The target is a bacterial HutD-family protein.

Target sequence: MIKLTEKNKLKISKWSGGKTTELKIYPENSIYEKRNFLWRVSTATVETEKSNFTKLLKIKRILMILEGKIKLIHENHYEKILSQYEKDSFMGDWETKSFGKVTDFNLMLSKNFDGDIKKIIFKNKSISKKLEKKNTYIFYSKNGRFDFYIENKKYTLNSENTLEITDFDGKIIIEKYEQSTLIYAKVFKV

Starting minibinder sequence: SYESDDDRGGSRSQREMRALIYQLLARYLNQNGGDDDDDDDIREIDDAMYARFARAAARLAARRI

Computed backbone of the complex, before any changes:
């Protein structure tokens, strides 16, 4: 299954320290506030200098910084400073505080799921990427445009839109347009 | 970088040609799977490979199929 979703169709939630755009929640009928999801991909703008992360029991979090710089303090674990495109993996039930205003990309995973967040590096205009049927891929354009060539079809990913690819084995081609940055989440059952 | 859409008479044709090139490339890469050891399953498409399939695409477009 291949699904393009435009920015204006994505759920946006405002909170006291910023806003969060939900890129995907699984299963589809899940509601974040009810904590009945198995995994979730989101991007957030943190508009306050100090924030406390919501505790999420039995949820792994992977966080990548898209803009800005942040210090994470994981009480009784460690501290970590993240610059642009750096990431950290931690448990949602840790007491975590953050310092800094950022835009981030976040993957939340229940115990039966794992995954990663990656920025795709283009040395030239295009790359091929092998996709595996066991994985769900959520591609996100932070900025700019990409064309995806999949099974004799072209899909155009515009800025801040998402392309979800599930149940697909094979190589796809991604063509980059100038001034663009491509991020993806990969999710699989363990 | 890619060419602007503002080029009269050639811009649409150039976009259609690029799409054909990449479609031919994608078919080739899926049929001739010889690159299976990439760290993150990603391979750059270099100028030489692009040029090979650009020639093939040009021949197909000229036939007006």
């Amino acid at each position: 299954m291949i699904k393009l979703t435009e920015k204006n169709k994505l759920k946006i939630s405002k909170w006291s320290g910023g806003k969060t755009t939900e890129l995907k929640i699984y299963p589809e009928n899940s509601i974040y506030e009810k904590r009945n999801f198995l995994w979730r991909v989101s991007t957030a703008t943190v508009e306050t200098e100090k924030s406390n992360f919501t505790k999420l029991l039995k949820i792994k979090r992977i966080l990548m910084i898209l803009e800005g710089k942040i210090k994470l303090i994981h009480e009784n674990h460690y501290e970590k400073i993240l610059s642009q495109y750096e990431k950290d993996s931690f448990m949602g039930d840790w007491e975590t505080k953050s310092f800094g205003k950022v835009t981030d990309f976040n993957l939340m995973l229940s115990k039966n799921f794992d995954g990663d967040i990656k920025k795709i590096i283009f040395k030239n205009k295009s790359i091929s990427k092998k996709l595996e049927k066991k994985n769900t891929y959520i591609f996100y354009s932070k900025n700019g445009r990409f064309d995806f060539y999949i099974e004799n079809k072209k899909y155009t990913l515009n800025s801040e839109n998402t392309l979800e690819i599930t149940d697909f084995d094979g190589k796809i081609i991604i063509e980059k347009y100038e001034q663009s940055t491509l991020i993806y989440a990969k999710v699989f059952k363990v | 970088s890619y060419e602007s859409d503002d080029d009269r008479g050639g811009s649409r044709s150039q976009r259609e040609m690029r799409a054909l090139i990449y479609q031919l490339l994608a078919r080739y890469l899926n049929q001739n799977g010889g690159d299976d050891d990439d760290d993150d399953d990603i391979r750059e498409i270099d100028d030489a490979m692009y040029a090979r399939f650009a020639r093939a695409a040009a021949r197909l477009a000229a036939r007006r199929i």

All structures and binding outcomes described here are computed, and none has been measured.

## Candidate 1: Y22R and E44L

Y22R and E44L are evaluated together, and the prediction is strongly unfavorable. In the starting binder, Tyr22 on the helix hydrogen-bonds to target Ser126 and lies against Tyr149, Ile173 and Glu175. Glu44, on the binder's strand, hydrogen-bonds to the target backbone at Lys123 and Asn124. The candidate cannot be placed reliably on the target, and the loss cannot be assigned to either replacement. Both are dropped.

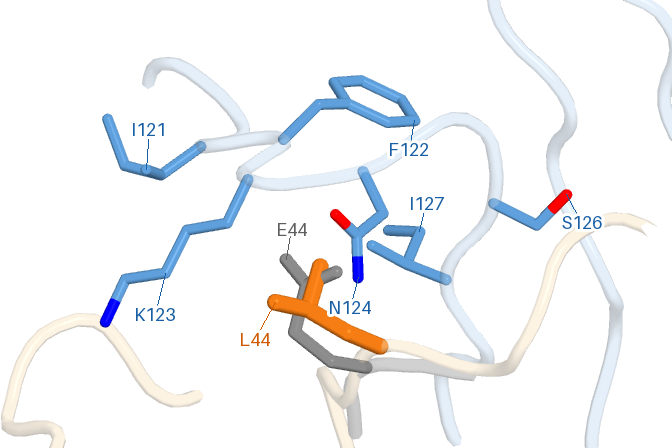
E44L near target Lys123, Asn124 and Ile127, with the old side chain gray, the new one orange and target residues blue. Throughout, dashed lines are the polar contacts of just the one model drawn; only those that persist from model to model count as bonds in the text.

## Candidate 2: D5L and E44Q

With D5L and E44Q in place, predicted binding rises. Binder position 5, in a loop, has no lasting contact as either residue. Gln44 still rests against target Lys123, and its hydrogen bonds now go to the backbone of Ile121 and Lys123. An amide can donate to backbone carbonyls where a carboxylate cannot, which may help, although neither replacement is tested alone. Both are carried forward.

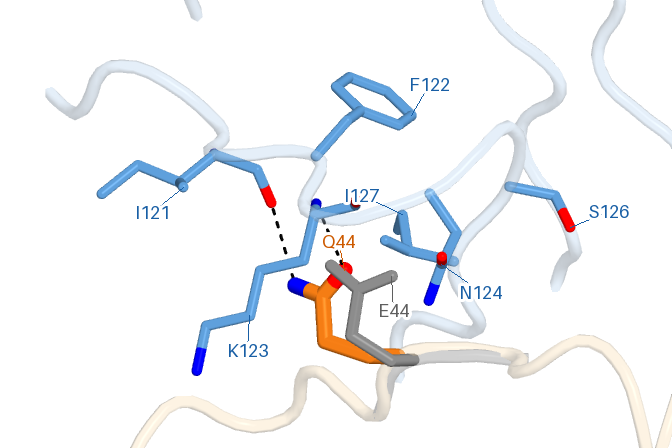
E44Q beside target Ile121, Lys123 and Asn124.

## Candidate 3: R27H

R27H seems to leave predicted affinity intact relative to the best design so far. Arg27, on the binder's helix, only grazes target Asn152, and histidine finds no steady partner, suggesting a peripheral position. A salt bridge appears between binder Asp36 and target Lys171 without net benefit. Arg27 stays.

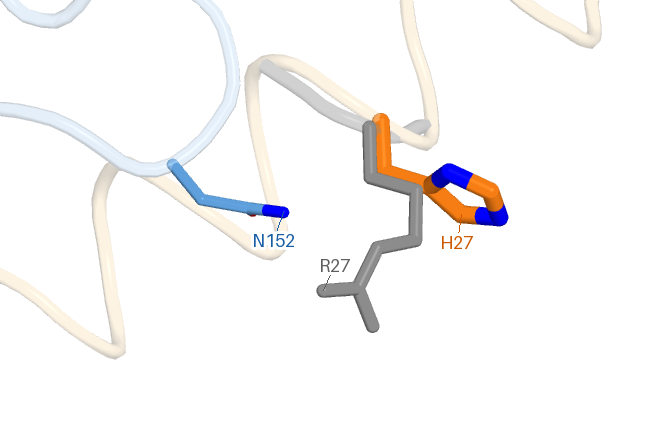
R27H near target Asn152.

## Candidate 4: R43Y and Q44L

In silico, R43Y with Q44L should lower affinity sharply. Binder Arg43 pairs its backbone with that of target Ser128, while Gln44 bonds to the target backbone through its side chain. No reliable binding mode emerges for the candidate. Leucine cannot make those side-chain hydrogen bonds, and both candidates carrying it fare badly, but each has another replacement that could be responsible. The pair is discarded.

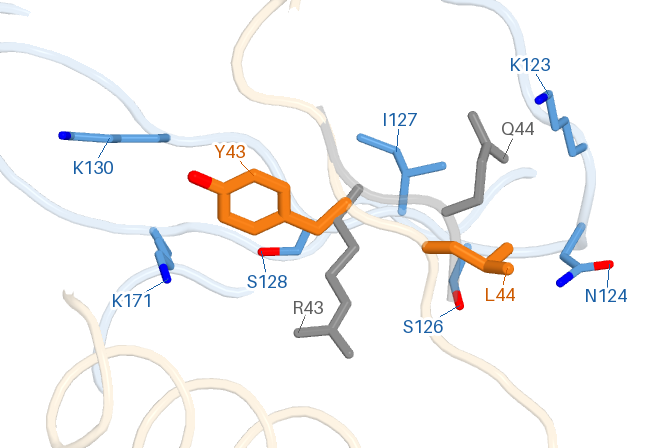
R43Y and Q44L with target Lys123, Ile127 and Ser128.

## Candidate 5: R8Q and I42F

The combined R8Q and I42F change seems to hurt predicted binding. Binder Arg8, in a loop, brushes target Tyr177, whereas glutamine has no steady contact. On the binder's strand, Ile42 nestles against target Ile120, Ile127 and Lys129, but phenylalanine loses Ile120. A flat ring may fit here less well than a branched chain, though the replacements are not separated. Closer contact between binder Gln23 and target Asn152 does not compensate, and neither is kept.

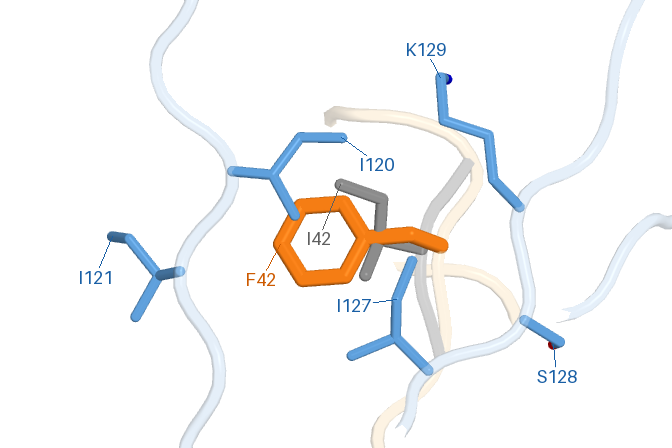
I42F among target Ile120, Ile127 and Lys129.

## Candidate 6: A26D

The A26D form of the binder is predicted to grip the target far less tightly. Ala26 sets its methyl group from the helix against target Ile173. Aspartate only skims that residue and nearby Glu151, Lys171 and Ile172. Binder Leu25 also loses its contact with target Ile173, although binder Leu29 gains a backbone hydrogen bond to target Lys171. A carboxylate probably sits poorly between a hydrophobic surface and another acid. Ala26 stays.

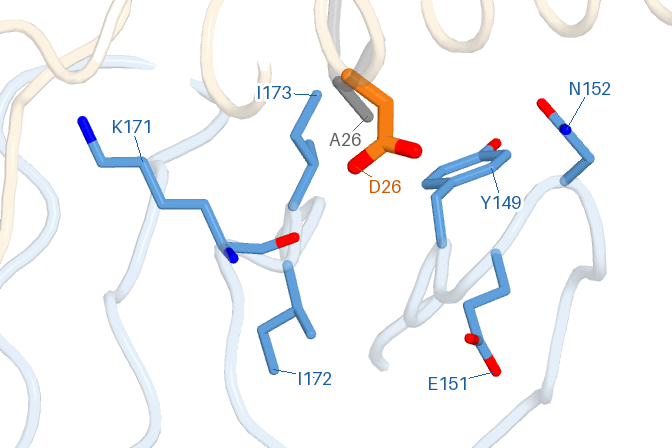
A26D facing target Glu151, Lys171 and Ile173.

## Candidate 7: R8Q and L25R

R8Q and L25R are assessed as a pair, and the computed verdict is strongly unfavorable. Beforehand, binder Arg8 lightly touches target Tyr177, and Leu25 on the helix lies against target Ile173. Afterwards there is no dependable complex to inspect. Pressing a charge onto that hydrophobic side chain would plausibly be costly, but L25R is not tested alone. Both replacements are dropped.

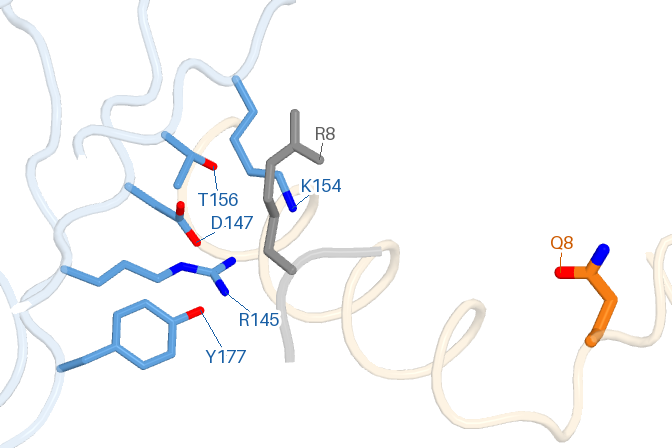
R8Q near target Arg145 and Tyr177, with the candidate laid onto the earlier design's pose.

## Candidate 8: Q23F

With Q23F in place, modelled binding rises. Gln23, on the binder's helix, scarcely reaches target Asn152, whereas phenylalanine spreads across Tyr149, Asn152 and Lys153. The backbone of binder Leu29 also gains a hydrogen bond to target Lys171. The ring probably helps by extending the packed surface next to binder Tyr22, since it can lie against both another aromatic and the methylenes of a lysine. This becomes the best design so far.

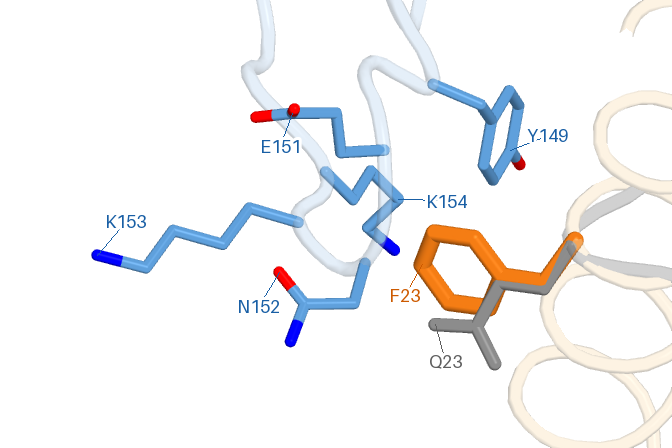
Q23F with target Tyr149, Asn152 and Lys153.

## Candidate 9: G34A

G34A appears to leave computed affinity intact. Gly34, in a binder loop, makes only glancing contact with target Lys171, and alanine hydrogen-bonds to it through the backbone. Such a bond in a loop may be worth little more than the bond to water it displaces. The replacement is not retained.

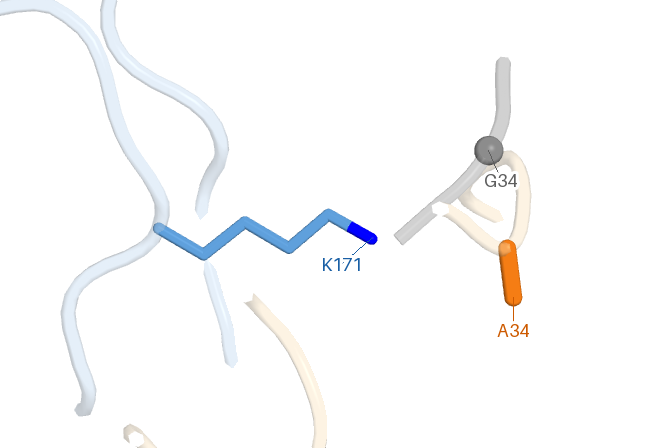
G34A beside target Lys171.

## Candidate 10: A19I and Y22S

In silico, A19I with Y22S should lower affinity. On the binder's helix, Ala19 hardly meets target Tyr149, while isoleucine covers Tyr149, Asn152 and Lys154. Binder Ser22 still touches target Tyr149 and Ile173 but lacks the tyrosine's hydrogen bond to Ser126 and its packing against Glu175.

Binder Phe23 also loses target Tyr149 and Lys153, and binder Arg18 loses a hydrogen bond to target Tyr177. Either the missing ring or crowding by the isoleucine could contribute. Neither replacement is kept.

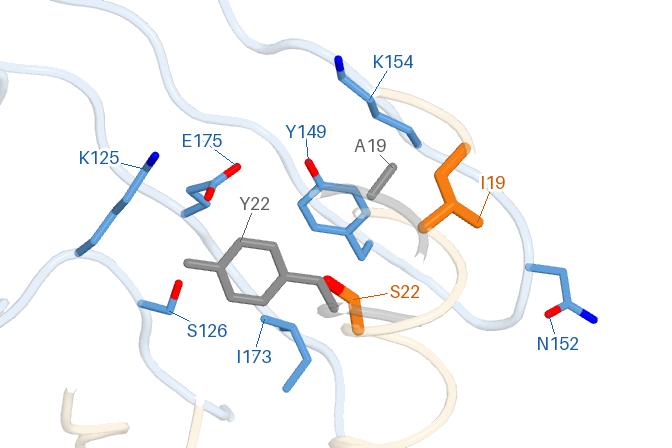
A19I and Y22S with target Ser126, Tyr149, Lys154 and Ile173.

## Candidate 11: D39E

The D39E change seems to help predicted binding. Asp39, in the loop before the binder's strand, just reaches target Lys118, and glutamate has no persistent contact at all. The charge is unchanged and the side chain is only a methylene longer. These contacts do not explain the gain. Glu39 joins Leu5, Phe23 and Gln44 in the best design so far.

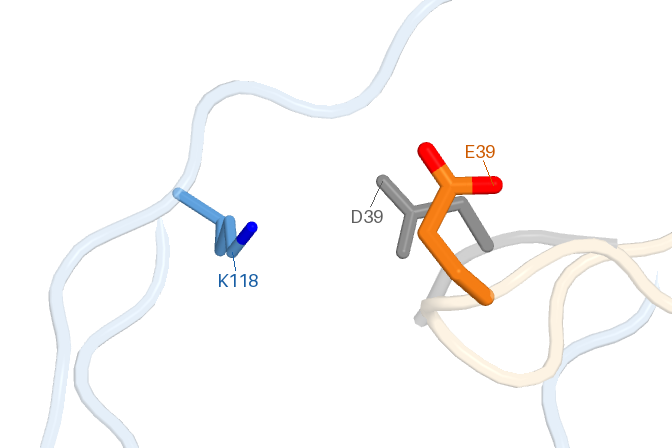
D39E near target Lys118.

## Candidate 12: I42P

The I42P form is expected to hold the target less tightly. Proline keeps contact with target Ile127 but gives up Ile120 and Lys129. The neighboring backbone hydrogen bonds, from binder Asp40 to target Lys129 and binder Asp41 to target Lys130, disappear too. Proline restricts the backbone and has no amide hydrogen, so it probably disturbs the strand pairing. New bonds from binder Glu39 to target Lys129 and Lys186 do not make up the loss, and Ile42 stays.

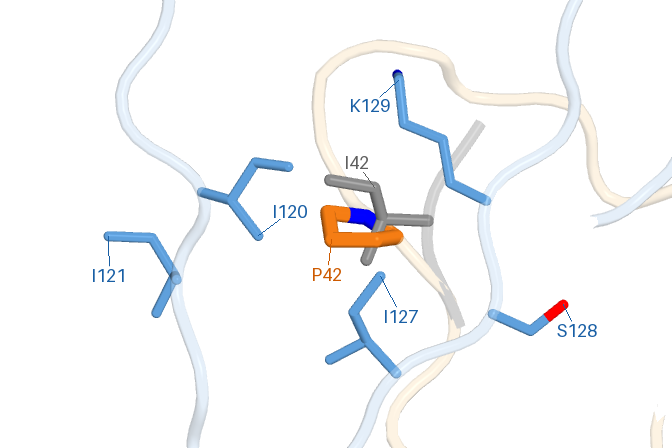
I42P among target Ile120, Ile127 and Lys129.

## Candidate 13: R8E

R8E is evaluated for its effect on binding, and the prediction is neutral. In the best design so far, binder Arg8 forms a salt bridge with target Glu175 and leans on Tyr177, but also lies near the like charge of target Lys125. Glutamate merely brushes target Arg145 and Tyr177. Lost attraction and relieved repulsion may cancel, or this loop may contribute little. Arg8 remains.

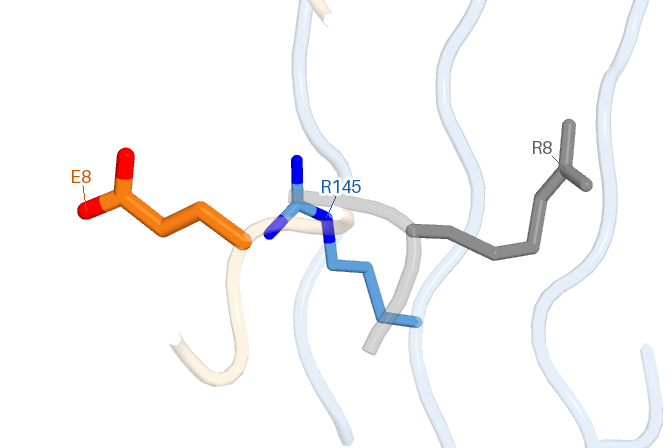
R8E near target Arg145, with the old binder laid onto the new pose.

## Candidate 14: Y22E

With Y22E in place, predicted binding falls steeply. Glutamate preserves the hydrogen bond to target Ser126 and the contact with Tyr149, but it no longer covers Ile173 and brings a negative charge close to Glu175. Binder Ile45 loses its hold on target Ile173 as well. The hydrogen bond alone thus appears insufficient, and much of the tyrosine's value probably lies in its broad, uncharged ring. Tyr22 stays.

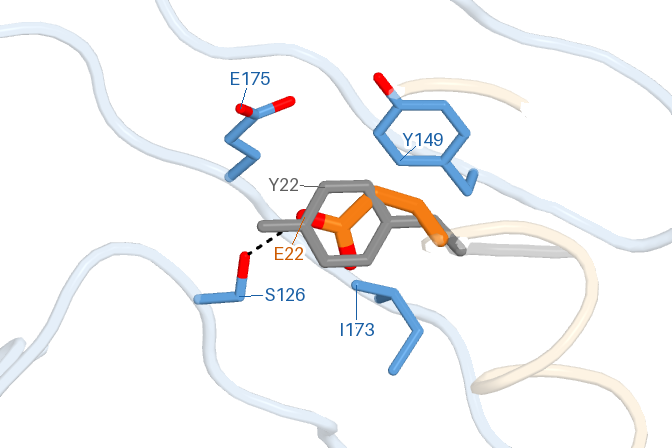
Y22E with target Ser126, Tyr149, Ile173 and Glu175.

## Candidate 15: N32E

N32E seems to leave modelled affinity intact. Asn32, in a binder loop, has no regular partner. Glutamate makes slight contact with target Lys171, and the backbone of binder Gly33 gains a hydrogen bond to the same lysine. The opposite charges form no steady salt bridge, which may be why nothing is gained. The replacement is set aside.

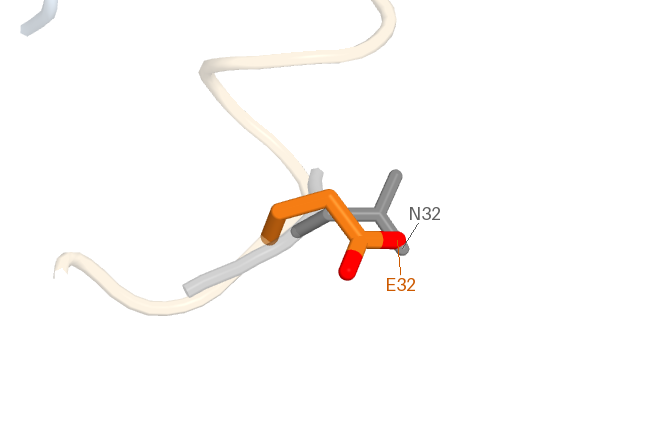
N32E, with no target residue close enough to be drawn.

## Candidate 16: D35G

In silico, D35G should not alter affinity appreciably. Neither residue at this binder loop position engages the target consistently. Elsewhere, binder Gly33 gains a backbone hydrogen bond to target Lys171, while binder Phe23 loses contact with target Glu151. The aspartate appears dispensable, but removing it brings no advantage, so it stays.

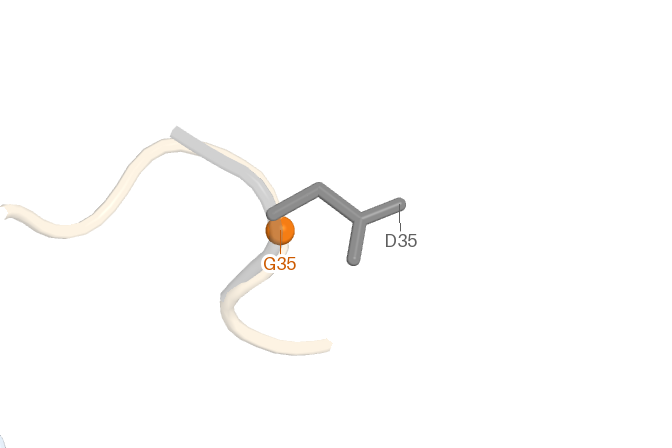
D35G, with no target residue within drawing distance.

## Candidate 17: A19F

The A19F change seems to do nothing for predicted binding. Where alanine only grazes target Tyr149, phenylalanine extends from the helix over Tyr149, Asn152, Lys153 and Lys154. Binder Phe23, one turn away, meanwhile loses target Tyr149, Glu151 and Lys153. The rings apparently compete for the same patch, so that packing is exchanged with no net gain. Ala19 is retained.

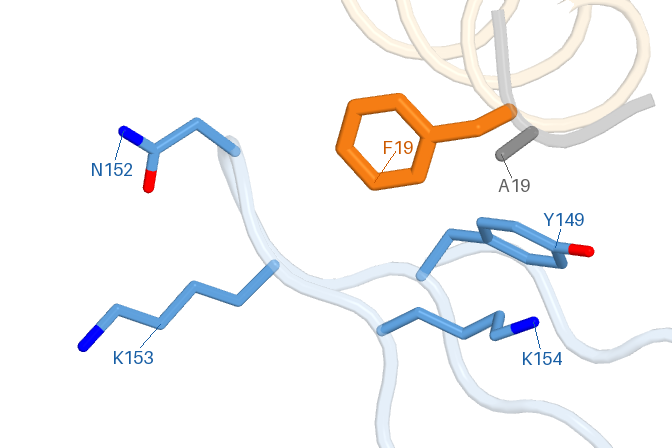
A19F with target Tyr149, Asn152, Lys153 and Lys154.

## Candidate 18: L29M

The L29M form is predicted to grip the target about as tightly. This binder helix position keeps its backbone hydrogen bond to target Lys171, and methionine adds packing against Ser128 and Lys171. Binder Ala26, however, loses contact with target Ile173, which may offset the addition. Leu29 stays.

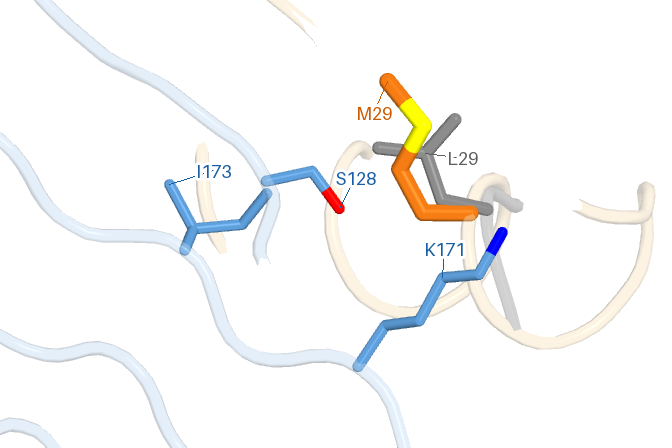
L29M beside target Ser128, Lys171 and Ile173.

## The resulting design

Candidate 11 is the best overall, carrying D5L, Q23F, D39E and E44Q. It is predicted to bind far better than the starting design, and its interface is modelled with confidence.

Final sequence: SYESLDDRGGSRSQREMRALIYFLLARYLNQNGGDDDDEDDIRQIDDAMYARFARAAARLAARRI

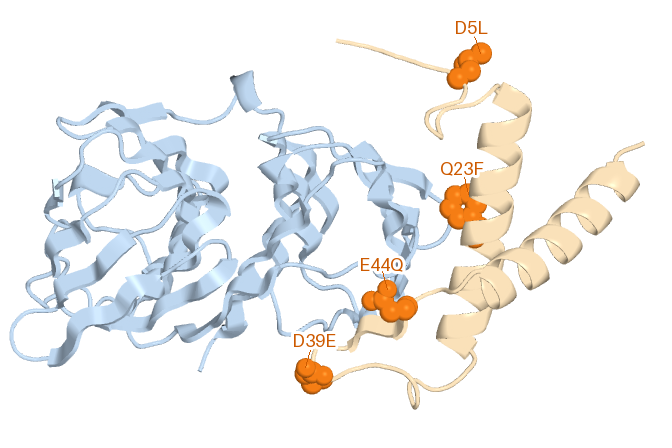
The whole final complex, with the target pale blue, the binder pale orange and the side chains that differ from the start as orange spheres.

## What the predictions favor

The predictions favor a helix that presents uncharged side chains to target Ile173 and Tyr149. In the binder, this means tyrosine at 22, a small nonpolar residue at 26, probably a hydrophobic one at 25, and an aromatic ring at 23. Another ring at 19 adds nothing. Polar contacts border this face, from binder Arg18 to target Glu175 and Tyr177 and from binder Asn30 to target Lys171, though neither position is varied.

They also favor intact backbone pairing of binder Asp41, Arg43 and Ile45 with target Lys130, Ser128 and Ser126. Along this stretch, a branched aliphatic residue at binder position 42 appears to suit target Ile120 and Ile127, and position 44 seems best served by a hydrogen-bonding side chain such as glutamine.

The clearest things to avoid in the binder are acids at 22 or 26 and proline at 42. Arginine at 22 or 25, serine at 22, phenylalanine at 42, tyrosine at 43 and leucine at 44 are suspect, but appear only alongside other replacements. Single loop replacements make little predicted difference, apart from the unexplained preference for glutamate at 39.